# Tuning a nanobody against a Bet v I/Major latex protein domain

The target was a Bet v I/Major latex protein domain-containing protein from the plant group Pentapetalae. The site drew on its helices, its strands and the loops between them.

Target sequence: MGVTSYVHESKTVVAPEKMFKALIIDSHNLIPKIAPEGIKNIVFIEGDGSVGSIKQTNFADGGHLKWMKHRIDAIDSEKLYCKYTLIESEPSFQKVECVVYEVKFEASGDGGCVCKMSSEYHSKEGVELEEEEIKKGKDKALGLFKVVEEHLIANPNY

Starting nanobody: QVQLVETGGGLVQPGGSLRLSCTASGFTFSDYIWNWVRQAPGKGLEWLSGIDDLLDAESYADSVKGRFTISRDNAKNTLYLQMNSLQPDDTAVYFCARSEGYFGPLGNGRFDYWGQGTQVTVSS

In silico complex, binder last:
């Protein structure tokens, strides 16, 4: 069983606590309202947002992804850190057992933040991932980060 | 700069086949979902098929399942759609489009880049 991972960073003028709240803590309420073209809703099918909770993202109709389930593995609101695992999806995983994500928001010194994100791909038994392709995934999907950023800039009292 | 260019459209007879290609530049395929979408005359957009590296999975709309096959060649940054058993109802402009899926819950599923489209006409 192999583990392949990589890391990238995104910057914003929005304060780290607000980005963490919007993307991590309050995402199930906020995200479907501000990104309805892609995301129908986000619901907890287990728990209430604490460690062990399972969130299901249901995507908008007419696309490849139907839903994904993530388990919250760790959350630290003081360090603005979250670890969560993609455990199930439709369409189903073919080569990976799970994908483990870590995200941390740090102050950038100008009132904004740097969001550090990593992903770890855990291959299924007997499957070898092409590490070069995964490690070279330098173009990162940032759609929700950017939508949240724009919303928070426009709504500074959030 | 991200660019998507479709080729391979044209006129075919009912029952015929075509293979569409979409060549991408300015990024790699591995972190995104790649899609084929079409628009028939006077109609809205219809998603047809998708493929991704995150899940190593393919999916198809019911309207094309069994007739169309999506594939990719990562070395060439090229997405393909093999279309068999074409009928007049398949007449449309066909687009390749990128959507987000890498960020897990942070991807928004929205199509963020589109090609210019290639016309497919199925006619006697």

Numbering runs sequentially along each chain, without an antibody scheme, and residues belong to the nanobody unless marked as the target's. At the start, I33, W47 and CDR2 surrounded target H64, while CDR3 reached target L23, Y84 and L144. Every structure and outcome came from a computer prediction, and nothing was measured in a lab.

## 1. Y102F, G107A, F111I

The CDR3 mutant Y102F, G107A and F111I came out ahead in the prediction and became the best design so far. Position 102 exchanged a backbone hydrogen bond to target Y101 for contact with target M68. A107 reached target F59, while I111 made no lasting contact. Better hydrophobic packing may have helped, though no mutation was isolated.

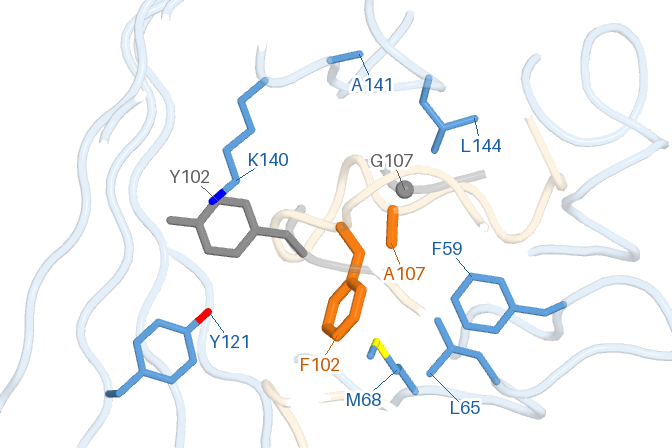
Y102F and G107A near target F59, M68 and L144, with old side chains gray, new ones orange and target residues blue. In every panel, a dashed line is a polar contact in that particular model; the text goes by what most predictions agree on, which may be fewer bonds.

## 2. S99E, F103D

S99E with F103D came out ahead, and both were carried forward. Where serine had made no stable contact, E99 lay against target G63 and H64 and hydrogen-bonded to the backbone of target H64 and L65. D103 gave up phenylalanine's contacts with target M117, S118 and L142. A carboxylate suits backbone NH groups, so the new bonds plausibly outweighed that loss.

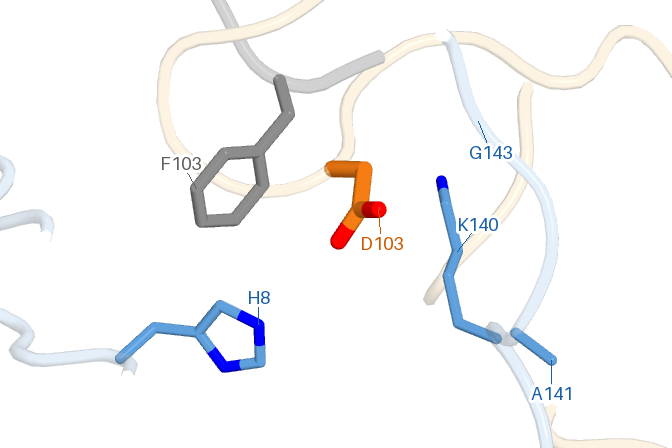
F103D near target K140, A141 and G143, with the old binder laid onto the new pose.

## 3. D31W, G50H, A107Y, G109S

Combining D31W, G50H, A107Y and G109S put the mutant far behind. It could not be placed reliably, leaving its contacts unknown. G50 had bonded through its backbone to target H64, and A107 had rested against target F59 and M68, so rings may have crowded either spot.

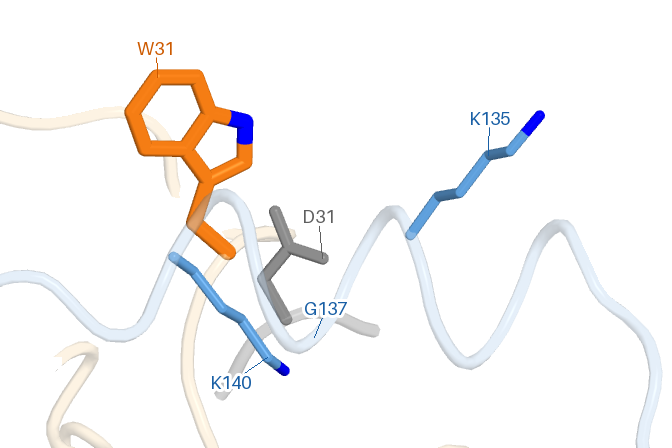
D31W beside target K135, G137 and K140.

## 4. E100D, P105L, N108S, G109S

With E100D, P105L, N108S and G109S, the nanobody came out ahead and became the best design so far. D100 formed salt bridges with target K136 and K140, where glutamate had offered a backbone hydrogen bond to the latter. P105 had touched target Y101 and M117; leucine nestled among target L23, M117, L142 and F145. It also made a backbone bond with target A141, possibly through the NH that proline lacks.

Position 108 moved from target L144 to I39. S109 kept glycine's backbone bond with target G38 and added contact with target F59 and L65. Charge pairing and fuller packing may both have contributed.

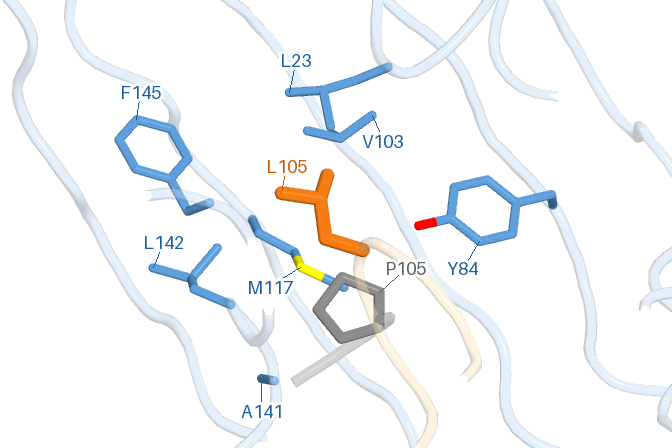
P105L among target L23, M117, L142 and F145.

## 5. G50Y, D103L, L105I

G50Y, D103L and L105I came out far behind, with no trustworthy placement. In the best design so far, D103 hydrogen-bonded to target H70 and Y101, which a leucine side chain cannot do. A ring had also replaced G50 again, suggesting little room beside target H64.

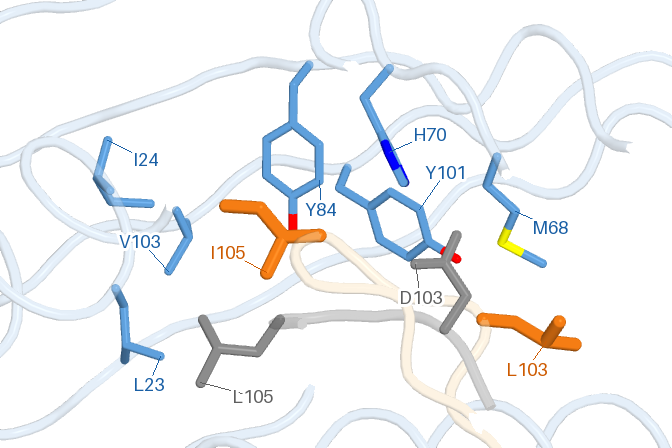
L105I and D103L near target L23, H70, Y84 and Y101.

## 6. Y32L, A57V

The prediction put Y32L with A57V far behind. L32 lost tyrosine's faint contact with target K136, while V57 pressed against target H64 and P91, where alanine had only brushed the surface. D52 lost its hydrogen bond to target H64, and D100 its salt bridge with target K140, so the cost may have been indirect.

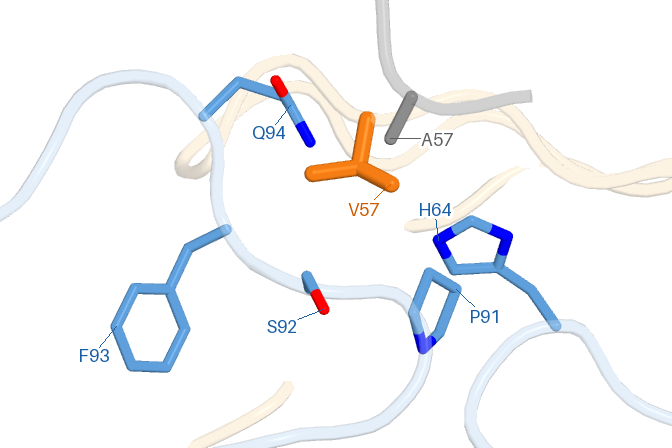
A57V beside target H64, P91 and S92.

## 7. A57S, L106I

A57S plus L106I came out about level and was not kept. S57 gained a hydrogen bond to target H64 as D52 lost its own, perhaps an even exchange. I106 retained leucine's contacts with target L23, I31 and L144, suggesting that this patch accepted either isomer.

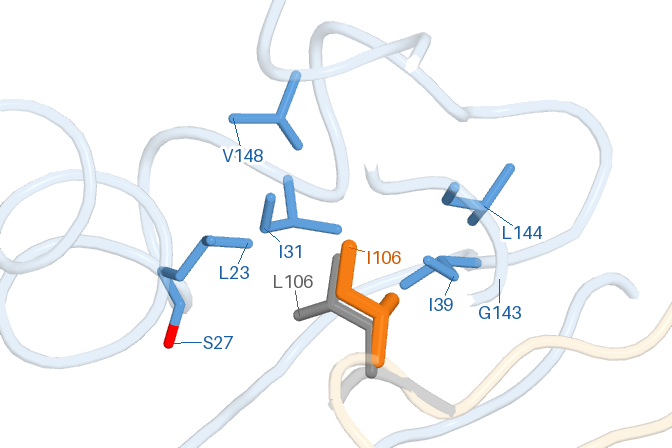
L106I among target L23, I31 and L144.

## 8. L55D, S59G, E99D

Together, L55D, S59G and E99D fell far behind. The pose shifted, and D55 bonded to the backbone of target Q94, K95 and V96, a stretch leucine had only grazed. However, G59 lost serine's bond to target H64, and D99 made no lasting contact. Aspartate may have been too short to reach the backbone that glutamate had held.

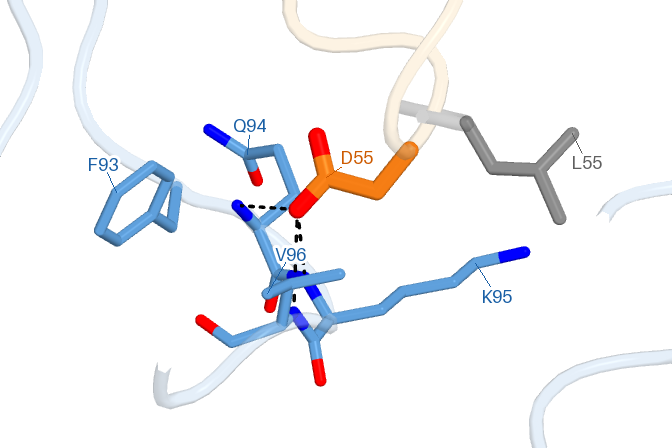
L55D beside target F93 through V96, with the old binder laid onto the new pose.

## 9. F102L, D103E

The mutant carrying F102L and D103E came out behind. F102 had covered target K140, G143 and L144, whereas leucine kept only the glycine. E103 still bonded to target Y101 and gained backbone bonds with target K140 and G143, but left target M68 and H70. Shape and length apparently mattered even with the chemistry conserved.

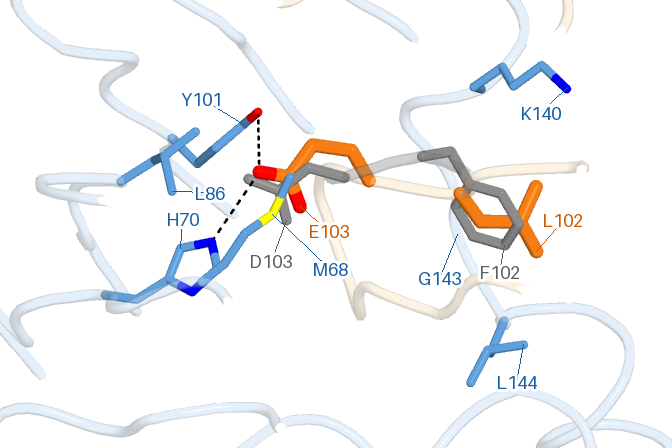
D103E and F102L near target H70, Y101, K140 and G143.

## 10. S108R, R110D

S108R and R110D left the nanobody far behind in the prediction. R110 had formed a salt bridge with target E37; aspartate put a like charge there, probably causing repulsion. R108 contacted target L144 and V147 instead of I39, and D103 lost its bond to target H70.

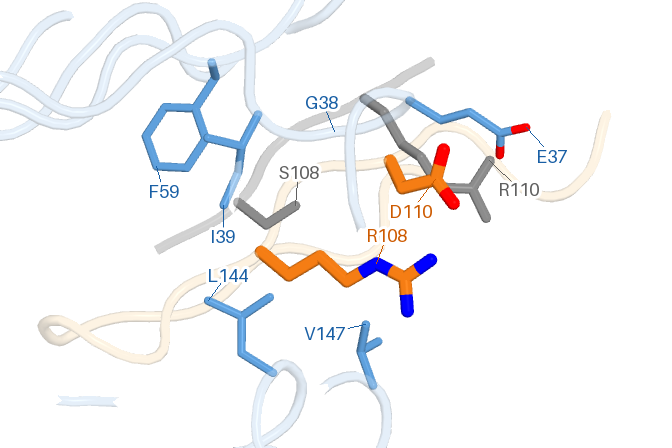
S108R and R110D near target E37, I39, L144 and V147.

## 11. E99Q, D103Y, S109V

E99Q, D103Y and S109V came out far behind. Q99 lost the bonds to the backbone of target H64 and L65 despite its similar length, hinting that charge mattered too. Y103 leaned on target L65 and M68 without aspartate's hydrogen bonds. V109 still met target F59 but lost the backbone bond with target G38.

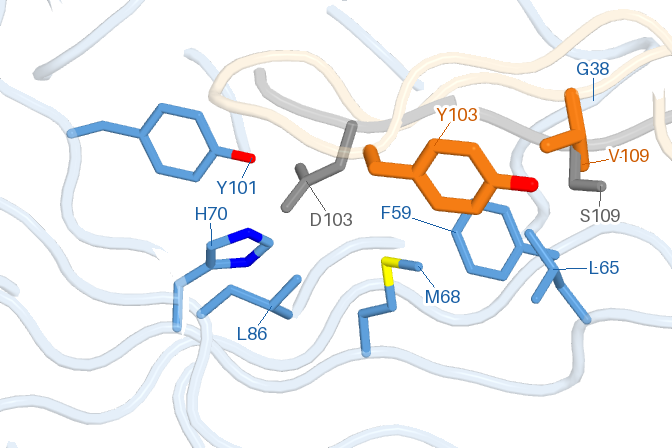
D103Y and S109V near target G38, F59, M68 and H70.

## 12. Y32H, D100P

Pairing Y32H with D100P put the mutant far behind. H32, like tyrosine, only skimmed the target. P100 lost the salt bridges with target K136 and K140, and neighbouring E99 lost its bond to target L65. Removing the charge and constraining the loop seemed the likelier cause, although the earlier mutant changing Y32 had also fallen far behind.

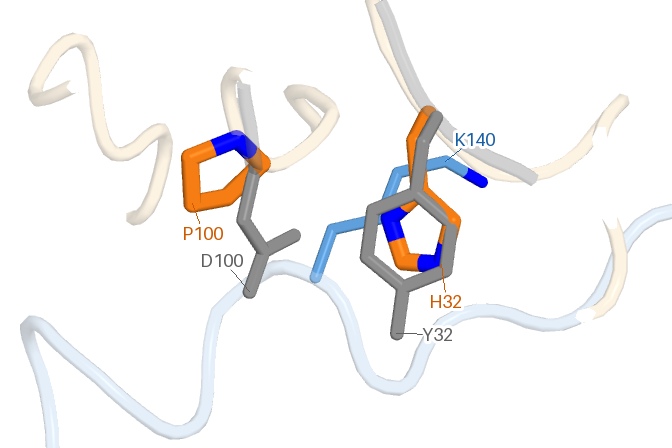
D100P and Y32H near target K140, with the old binder laid onto the new pose.

## 13. L55K, F102V, L106Y, S109A

The combination of L55K, F102V, L106Y and S109A finished behind. K55 had no stable partner, and V102 lost contact with target G143. Y106 added target I39 to leucine's contacts, while A109 preserved serine's. D52 also lost its bond to target H64, but the contacts pointed to no single cause.

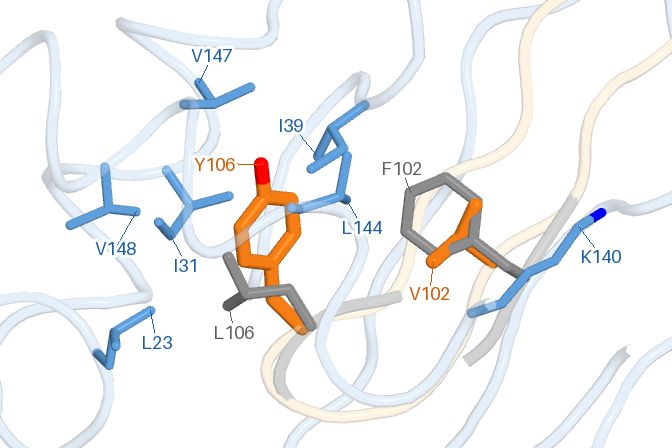
L106Y and F102V near target L23, I31, I39 and L144.

## 14. E99A, G101M, F102H

E99A, G101M and F102H came out far behind in the prediction. A99 lost all of glutamate's contacts, and H102 merely grazed target K140. M101 settled against target L65, which glycine had hardly reached, but this apparently could not offset the lost bonds and ring packing.

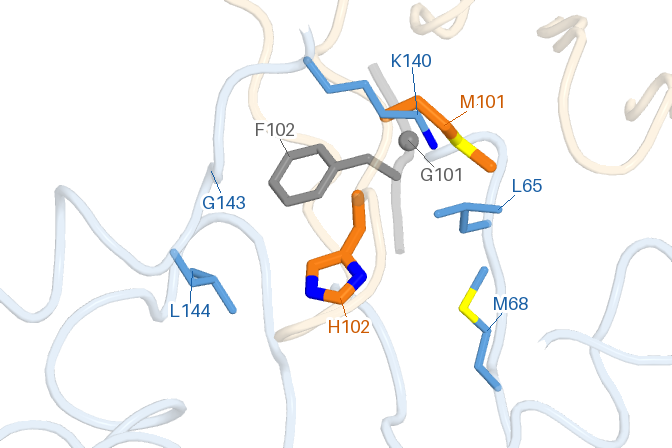
F102H and G101M near target L65, K140 and L144.

## 15. A57S, G101F, F102L

With A57S, G101F and F102L, the design fell far behind. S57 again bonded to target H64, and L102 again kept only target G143. F101 lay against target L65 and M68, while D103 lost its hold on target M68 and H70. The new ring may have displaced that aspartate.

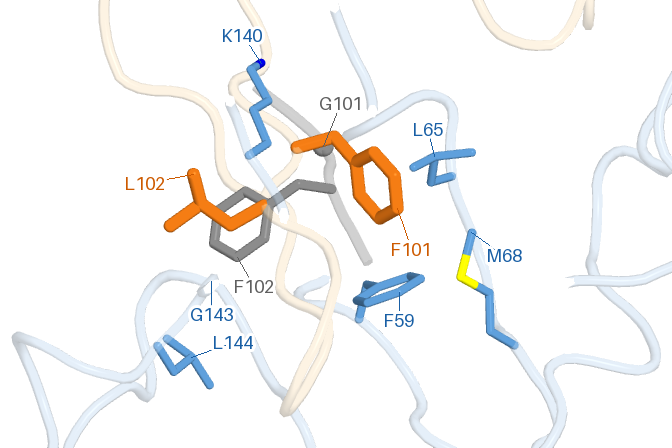
F102L and G101F near target L65, M68 and G143.

## 16. S59Y, G101A, G104Y

S59Y, G101A and G104Y came out far behind, and no dependable pose emerged. S59 had bonded to target H64, and the G104 backbone to target Y84. Larger residues may have disturbed those bonds or the bend of CDR3, but there were no contacts to confirm this.

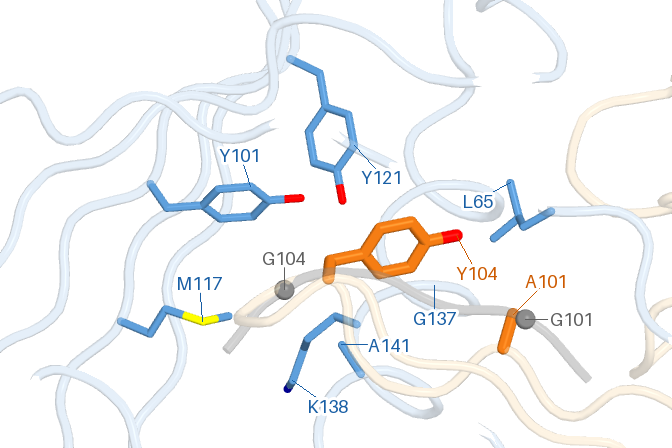
G104Y and G101A near target L65, Y101, M117 and A141.

## What the target wants from a binder

Mutant 4 was the overall best, far ahead of the start and with a confidently predicted interface. It carried S99E, E100D, Y102F, F103D, P105L, G107A, N108S, G109S and F111I.

Final nanobody: QVQLVETGGGLVQPGGSLRLSCTASGFTFSDYIWNWVRQAPGKGLEWLSGIDDLLDAESYADSVKGRFTISRDNAKNTLYLQMNSLQPDDTAVYFCAREDGFDGLLASSRIDYWGQGTQVTVSS

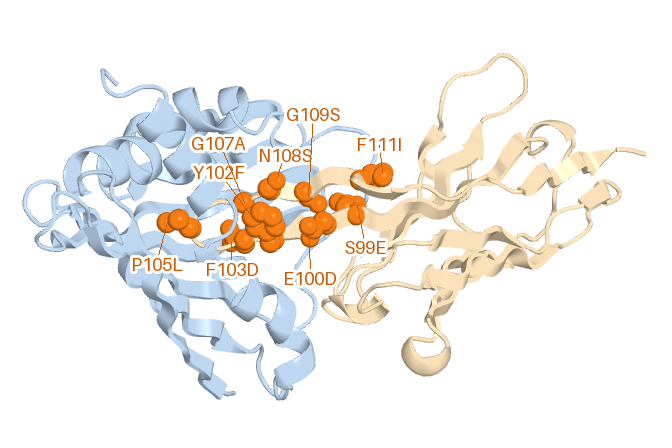
The final complex, with the target pale blue, the binder pale orange and side chains that differ from the start as orange spheres.

Mutations always came in groups, so preferences at single positions are inferences. The predictions favored a polar network around target H64, built from N35, the G50 backbone, D52, S59 and a glutamate at 99, flanked by I33 and W47. They also favored matched polar partners in CDR3: D100 for target K136 and K140, D103 for target H70 and Y101, and R110 for target E37.

Against the target's helices, they favored phenylalanine at 102, leucine at 105, and leucine or isoleucine at 106. Small residues at 107 to 109 suited the surface around target I39 and F59.

The predictions went against mutants that enlarged G50, G101 or G104, altered the length or charge of E99 or D103, replaced Y32 or F102, put proline at 100, or placed an acid beside target E37. New contacts elsewhere generally did not make up for breaking the polar anchors.